# Fitting a nanobody to a PqqD family protein

The surface in question is a chemical patchwork. Helices, a strand and connecting loops place greasy side chains beside polar and charged ones, so a binder has to cover the former without stranding the latter away from water. The target is a PqqD family protein from the Bacillus cereus group, possibly just one domain of it. All structures and binding effects described here are computed, and none has been measured.

Target sequence: MIEKYQIASHLIMRENDAALFDSSTFQIMKFNPTGFNLLLYLQKKECSFDEYREFANAQGISEEDFSSFFKKCLNQGIILLSKE

Starting nanobody: QVQLVESGGGPVEAGGSLRLSCAASGRTSSIWYMAWFRQAPGKEREFLSVLEWEGGTTSIADSVKGRFTMSRDPAKITVYLQMNGLKPEDTAVYYCAAIYFGFGVTRVRVEDIDDWGQGTQVTVSS

Modelled complex:
């Protein structure tokens, strides 16, 4: 079984200012354009780690930069392992 | 979002030292990295250093490695740039920068910056 990842369901994407709105706390989290594009991809499609890494690499993002981004998003609860 | 205020610039003689400070205020929980850049007249902004806020890990540009050191005071949401062995070539406006989202921990591009400070002038006389 391949594990897949998704954006936390209570976070709402705001494309006009590259932000996530936390619908549970009403807080806004801003991102730089590169990070927001990675989140937009994951918003449209749940991905395995390998699929997501391949997308990032195709955008010119190094393995090191992607790993740092992914780790931080997991630690902050922005990206979660998908549940049934 | 956040407000960034640099201080500690000024005139200094070649071979001297300065410590720059940058205090962050406002919605500082959004900060994942803080960085120092500089801009000499007629030049593009040059990356100097970046600090990962959560872990305190720093990275510094090769051009200033061994002379410049970045550090932080997490109690005040403040970062510092210690500059030793200053040269006339270091004359520039020095900018503090904030990145809300971690990307590229070893090298930061200008387009990755979410908020800039107003800058502080460093002038190194020969």
């Amino acid at each position: 079984m391949i594990e897949k990842y998704q954006i936390a369901s209570h976070l709402i994407m705001r494309e006009n200012d590259a932000a996530l709105f936390d619908s549970s706390t009403f807080q806004i989290m801003k991102f730089n354009p590169t990070g927001f594009n990675l989140l937009l991809y994951l918003q449209k499609k749940e991905c395995s780690f390998d699929e997501y890494r391949e997308f990032a690499n195709a955008q010119g993002i190094s393995e090191e930069d992607f790993s740092s981004f992914f780790k931080k998003c997991l630690n902050q609860g922005i990206i979660l392992l998908s549940k049934e | 979002q956040v407000q960034l205020v640099e201080s500690g610039g000024g005139p200094v003689e070649a071979g001297g030292s300065l410590r720059l400070s940058c205090a962050a205020s406002g919605r500082t929980s959004s900060i994942w990295y803080m960085a120092w850049f500089r801009q000499a007249p007629g030049k593009e902004r040059e990356f100097l250093s970046v600090l990962e806020w959560e872990g305190g890990t720093t990275s510094i540009a090769d051009s200033v490695k061994g002379r410049f050191t970045m550090s932080r005071d997490p109690a005040k949401i403040t970062v510092y740039l210690q500059m030793n062995g200053l040269k006339p070539e270091d004359t520039a406006v020095y900018y503090c920068a904030a990145i809300y989202f971690g990307f590229g921990v070893t090298r930061v591009r200008v387009e990755d910056i979410d908020d800039w400070g107003q800058g502080t002038q460093v002038t190194v006389s020969s």

Residues are numbered sequentially along each chain, without an antibody numbering scheme. Each trial makes one or two swaps in the current lead, the best design so far. At first that is the starting nanobody, which has no reliable predicted placement on the target.

## Trial 1: Tyr33 to Met and Arg109 to Ser

Binding after swapping the binder's Tyr33 to Met and Arg109 to Ser is predicted to be weaker. CDR1 loses an aromatic ring and CDR3 a positive charge. Neither design docks convincingly, so no contact explains the drop, and the lead is unchanged.

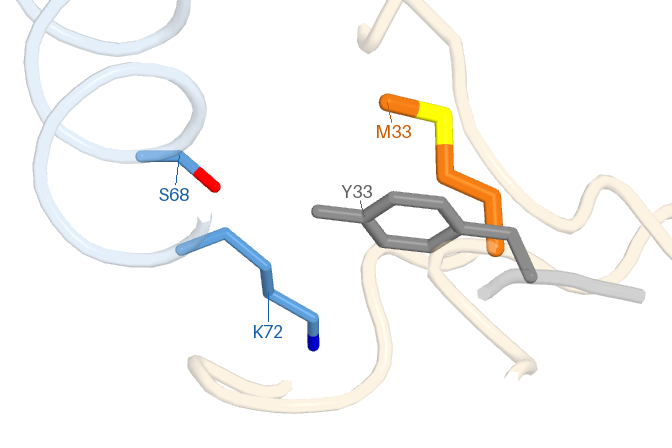
Tyr33 to Met with target Ser68 and Lys72; in the close-ups, old side chains are gray, new ones orange and target residues blue. Here and below, any dashes link polar atoms that lie close in one sampled model; the text counts only contacts that most of the models share.

## Trial 2: Glu52 to Tyr

If Glu52 is changed to Tyr, the nanobody is expected to bind less strongly. A bulky ring replaces a carboxylate in CDR2, but the placement stays uncertain and offers no explanation. Glu52 is kept.

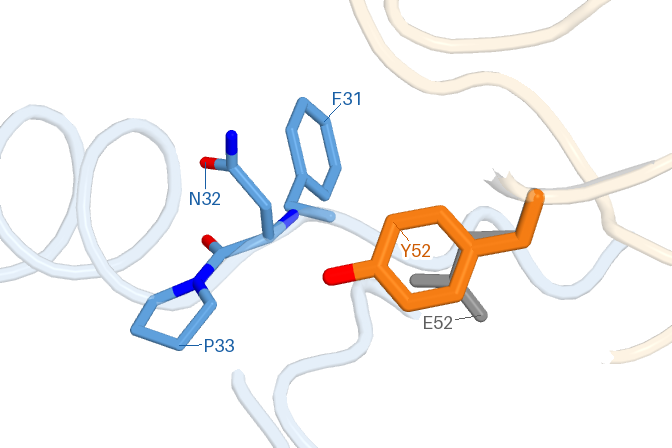
Glu52 to Tyr with target Phe31, Asn32 and Pro33, the old binder overlaid on the new pose.

## Trial 3: Gly102 to Arg and Asp114 to Ser

With Gly102 to Arg and Asp114 to Ser, predicted binding suffers. Together they make CDR3 more positive and remove a flexible glycine. Without a dependable pose, neither swap can be singled out, and both are dropped.

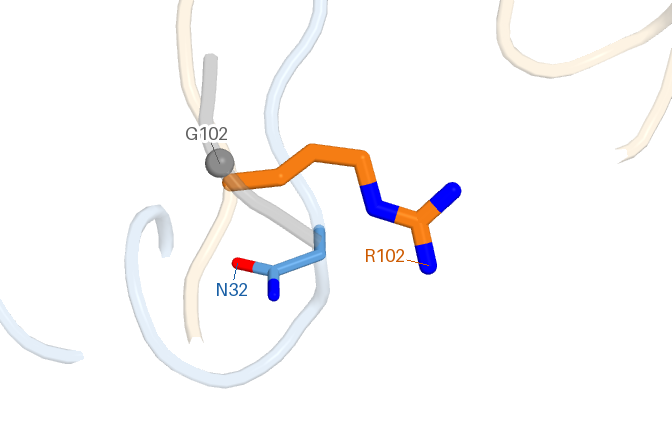
Gly102 to Arg with target Asn32, the old binder overlaid on the new pose.

## Trial 4: Phe103 to Glu

Predicted binding after Phe103 to Glu is weaker. This CDR3 position goes from a hydrophobic ring to an acid, which is costly to bury. Whether burial matters here is unclear, since neither version settles on the target. The lead stands.

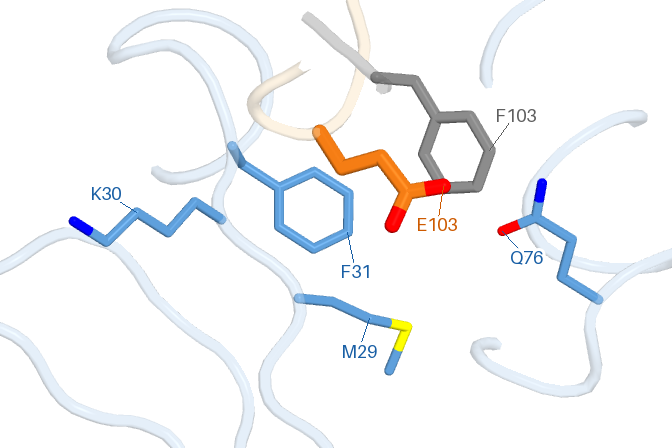
Phe103 to Glu with target Met29, Lys30, Phe31 and Gln76, the old binder overlaid on the new pose.

## Trial 5: Phe103 to Arg

If Phe103 becomes Arg instead, the binder is again expected to hold less strongly. The pose remains unresolved, but losses with both charges suggest that this position prefers a nonpolar side chain. Phe103 stays in the lead.

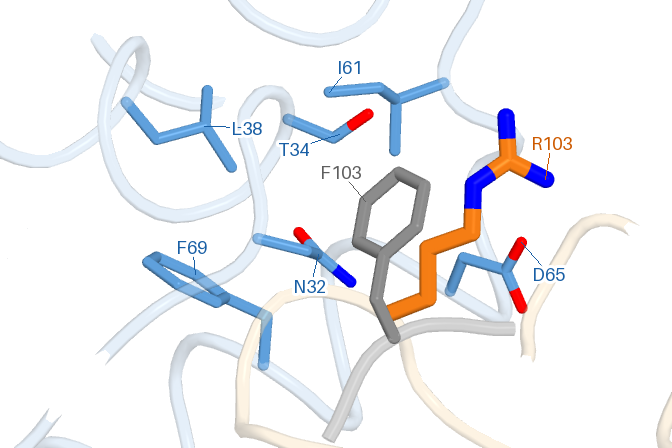
Phe103 to Arg with target Asn32, Thr34, Leu38, Ile61, Asp65 and Phe69.

## Trial 6: Asp112 to His

For Asp112 to His, modelled binding declines. A small hydrogen-bond acceptor in CDR3 gives way to a larger, mostly neutral ring. There are no trustworthy contacts to compare, and the swap is discarded.

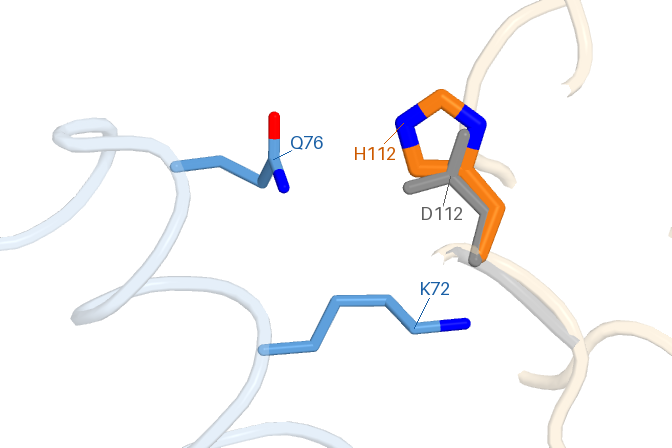
Asp112 to His with target Lys72 and Gln76, the old binder overlaid on the new pose.

## Trial 7: Tyr100 to Gln

Binding after Tyr100 to Gln is predicted to be stronger. The nanobody now adopts a credible pose, yet Gln100, in CDR3, makes no persistent contact with the target. The benefit is therefore probably indirect: perhaps the slimmer side chain lets the loop present its other residues better. This design becomes the current lead.

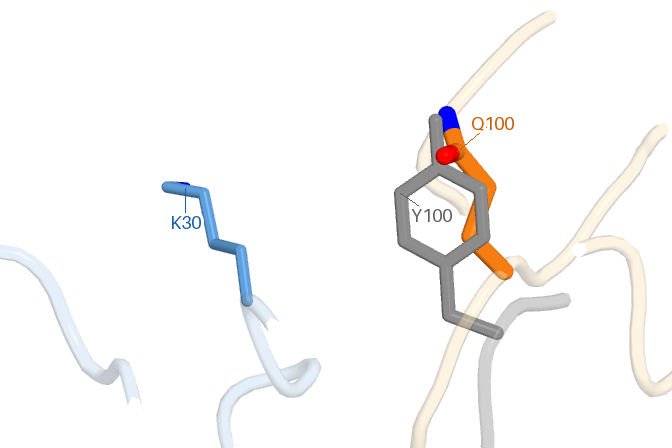
Tyr100 to Gln with target Lys30.

## Trial 8: Ile99 to Val

If Ile99 is shortened to Val, binding is expected to weaken. In the lead, this CDR3 residue only grazes target Asn32, but with valine the whole placement becomes uncertain. So light a contact hardly explains that, and the lost carbon may help support the loop. Ile99 is retained.

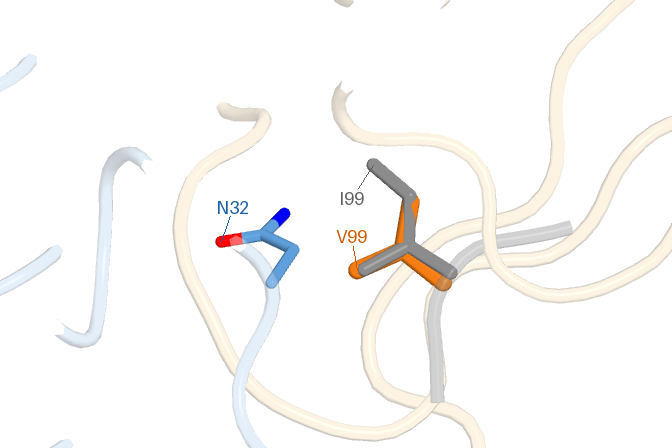
Ile99 to Val with target Asn32.

## Trial 9: Thr106 to Pro

With Thr106 to Pro, predicted binding suffers badly. Thr106 in CDR3 rests against target Asp65 and hydrogen-bonds to it through both backbone and side chain. Proline has neither a backbone NH nor a hydroxyl to offer a carboxylate, and it constrains the loop. That plausibly explains why the pose is lost, and the lead keeps threonine.

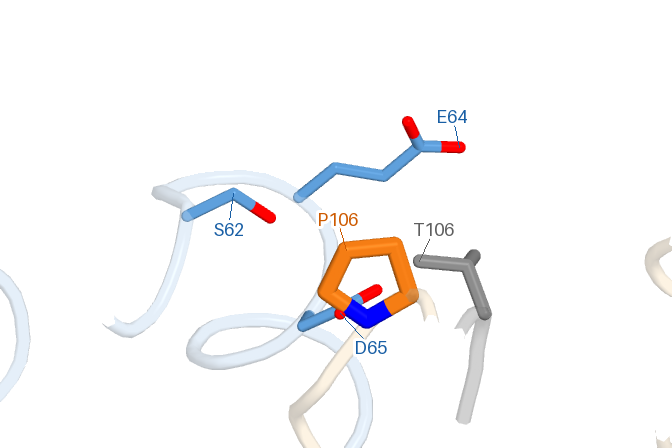
Thr106 to Pro with target Ser62, Glu64 and Asp65, the variant overlaid on the earlier pose.

## Trial 10: Gly102 to Asp and Asp112 to Ser

Computed binding after Gly102 to Asp and Asp112 to Ser is much weaker. Binder Gly102 lightly brushes target Phe31, Asn32, Gly35 and Phe69, where a charged side chain may not fit. Binder Asp112 lies against target Asn32, makes a backbone hydrogen bond with it, and bonds to the backbone and side chain of Thr34. Serine may be too short to do the same. Either swap could account for the loss of a defined pose, and neither is kept.

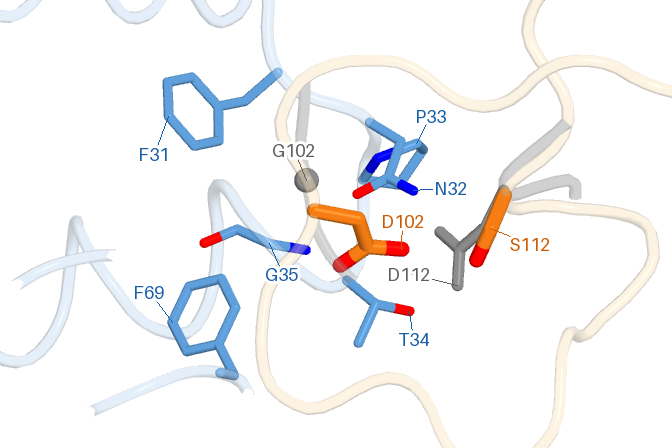
Asp112 to Ser and Gly102 to Asp with target Phe31, Asn32, Pro33, Thr34, Gly35 and Phe69, the variant overlaid on the earlier pose.

## Trial 11: Glu54 to Asp and Ile99 to Val

If Glu54 becomes Asp and Ile99 becomes Val, the nanobody is expected to bind far less strongly. Glu54 in CDR2 forms a salt bridge with target Lys72, Ile99 skims Asn32, and the variant has no secure placement. Valine alone cost less, so the shorter acid probably adds to the damage, perhaps by falling short of the lysine. Both swaps are rejected.

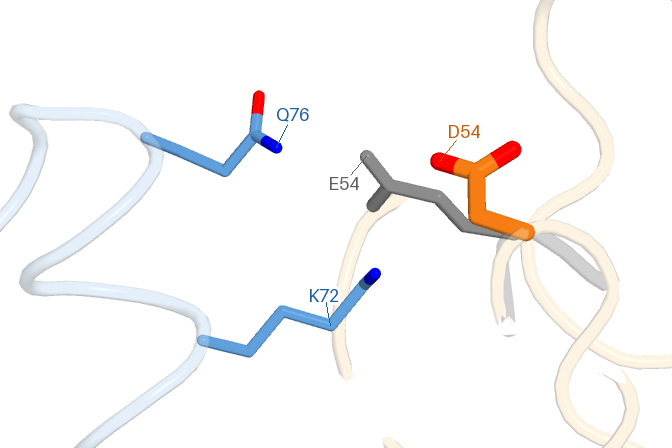
Glu54 to Asp with target Lys72 and Gln76, the variant overlaid on the earlier pose.

## Trial 12: Arg109 to Leu and Asp112 to Gly

For Arg109 to Leu with Asp112 to Gly, modelled binding falls sharply. Binder Arg109 has only a marginal contact with target Thr34, whereas Asp112 is hydrogen-bonded to Asn32 and Thr34. The variant no longer docks reliably. Losing the carboxylate is the likelier cause, although the pairing prevents proof. The lead is unchanged.

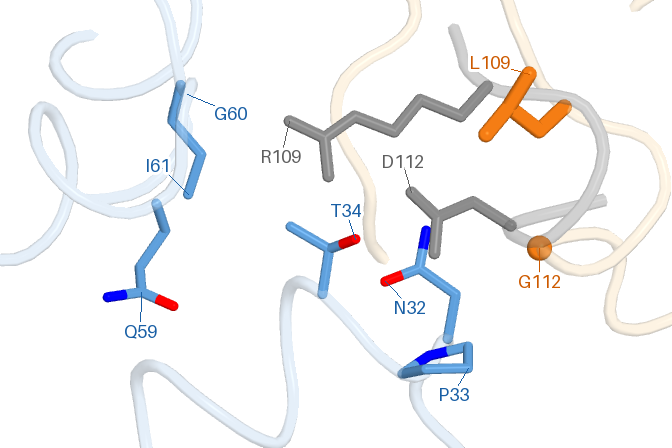
Asp112 to Gly and Arg109 to Leu with target Asn32, Pro33, Thr34, Gln59, Gly60 and Ile61.

## Trial 13: Tyr33 to Glu and Phe101 to Arg

Binding after Tyr33 to Glu and Phe101 to Arg is predicted to be weaker. Binder Tyr33 just reaches target Lys72. Phe101 in CDR3 lies along the target strand at Met29, Lys30 and Phe31, and pairs backbone to backbone with Asn32. Arginine would trade that nonpolar cover for a positive charge near Lys30, which may be why the pose becomes doubtful, though Glu33 could contribute. Neither swap is carried forward.

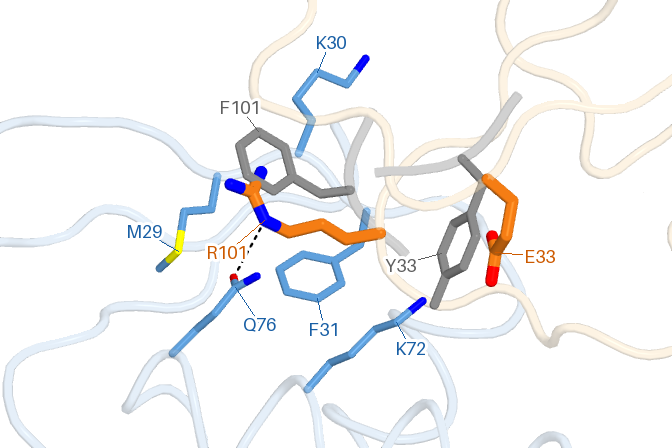
Phe101 to Arg and Tyr33 to Glu with target Met29, Lys30, Phe31, Lys72 and Gln76.

## Trial 14: Tyr33 to Ser and Arg109 to Glu

If Tyr33 becomes Ser and Arg109 becomes Glu, the binder is expected to hold less strongly. The originals only brush target Lys72 and Thr34, respectively, so their contacts do little to explain why the docking turns uncertain. Neither position has been changed alone, and both keep their residues.

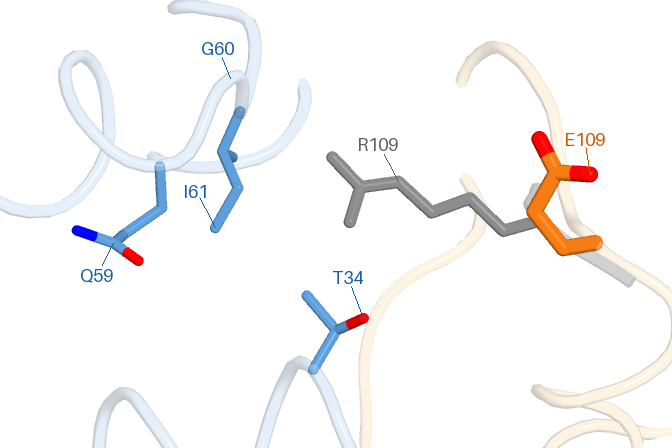
Arg109 to Glu with target Thr34, Gln59, Gly60 and Ile61.

## Trial 15: Val105 to Arg

With Val105 to Arg, predicted binding suffers greatly. Val105 in CDR3 sits against Asp65 and Ser68 on a target helix. A positive charge might seem suited to the nearby acid, yet the variant has no convincing pose. The broad guanidinium group may be hard to accommodate, and the swap is dropped.

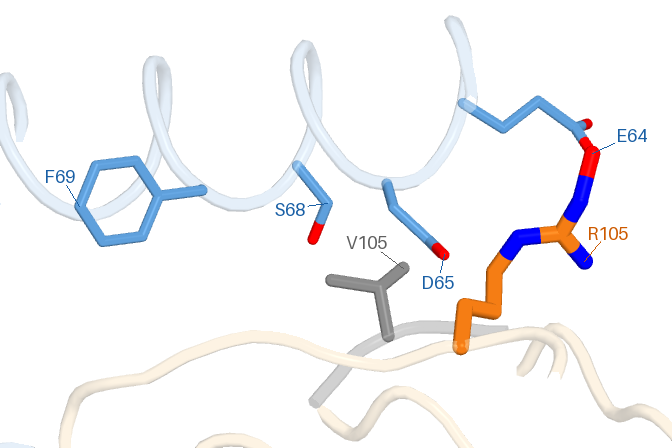
Val105 to Arg with target Glu64, Asp65, Ser68 and Phe69.

## Trial 16: Arg27 to Tyr and Val105 to Lys

Binding after Arg27 to Tyr and Val105 to Lys is predicted to be much stronger. Position 27, in CDR1, makes no lasting target contact before or after. Lys105 keeps valine's contacts with target Asp65 and Ser68, extends to Glu64 and adds a backbone hydrogen bond to Asp65. Elsewhere, binder Trp32 now leans on target Phe69 and Gln76, and binder Tyr33 hydrogen-bonds to Ser68.

Given the arginine result, charge alone is an unlikely explanation. Lysine's narrower end may fit the helix better, or Tyr27 may reshape CDR1. The credit cannot be divided, and both swaps enter the current lead.

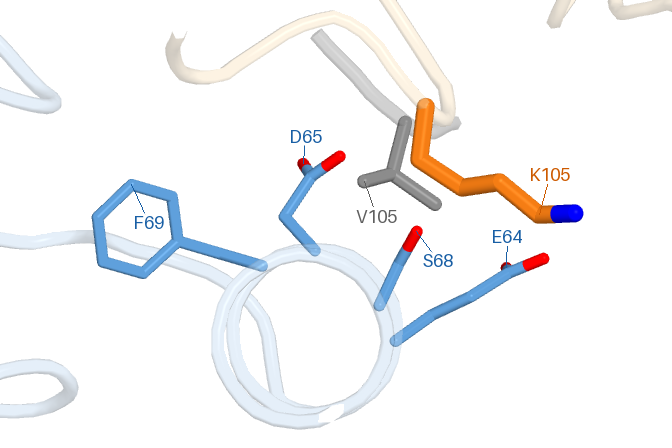
Val105 to Lys with target Glu64, Asp65, Ser68 and Phe69.

## Trial 17: Phe103 to Ile

If Phe103 is changed to Ile, the nanobody is expected to bind far more strongly. Isoleucine preserves the backbone hydrogen bond to target Asn32 and the contacts with Thr34, Leu38, Asp65 and Phe69, while giving up those with Gly35 and Ile61. Binder Asp112 also gains close packing against Thr34. A smaller nonpolar group may let the loop seat more snugly, which is consistent with the earlier losses for Glu and Arg. Ile103 joins the lead.

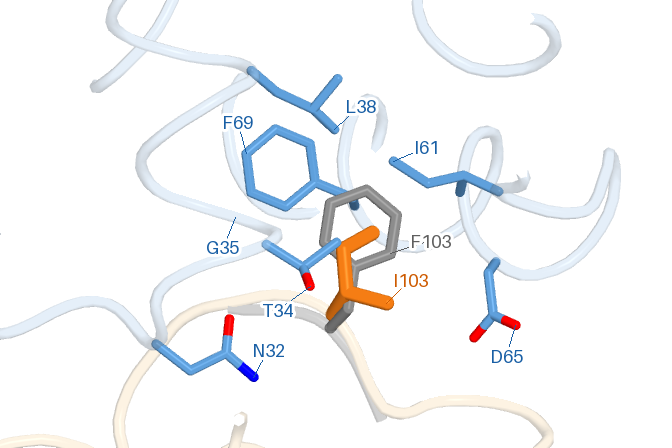
Phe103 to Ile with target Asn32, Thr34, Gly35, Leu38, Ile61, Asp65 and Phe69.

## What this target wants from a binder

The best design carries Arg27 to Tyr, Tyr100 to Gln, Phe103 to Ile and Val105 to Lys. It is predicted to bind far better than the start, with a confidently modelled interface.

Final sequence: QVQLVESGGGPVEAGGSLRLSCAASGYTSSIWYMAWFRQAPGKEREFLSVLEWEGGTTSIADSVKGRFTMSRDPAKITVYLQMNGLKPEDTAVYYCAAIQFGIGKTRVRVEDIDDWGQGTQVTVSS

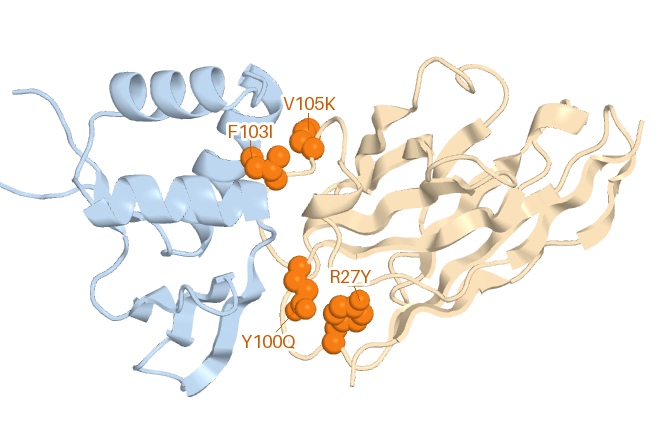
The final complex, with the target pale blue, the binder pale orange and side chains that differ from the start as orange spheres.

The predictions favor an interface carried mainly by CDR3. Its nonpolar anchors are Phe101 along the target's Met29 to Phe31 strand and a compact Ile103 against Leu38 and Phe69. Around them, binder Asp112 hydrogen-bonds to target Asn32 and Thr34, Thr106 offers its hydroxyl and backbone to Asp65, and Lys105 lies along Glu64, Asp65 and Ser68. Gln100 appears to help indirectly.

The modelled interface also pairs binder acids with target lysines: Glu52 and Glu54 with Lys72, and Asp114 with Lys30. From CDR1, the aromatic Trp32 covers target Phe69, Lys72 and Gln76, while Tyr33 meets Ser68 and Lys72.

The predictions disfavor charge at binder position 103, arginine at 105, proline at 106, shortening Ile99, and the replacements tried for Glu52 and Asp112. With less certainty, because the swaps came in pairs, they also argue against shortening Glu54, adding a side chain at Gly102 or putting a charge in place of Phe101.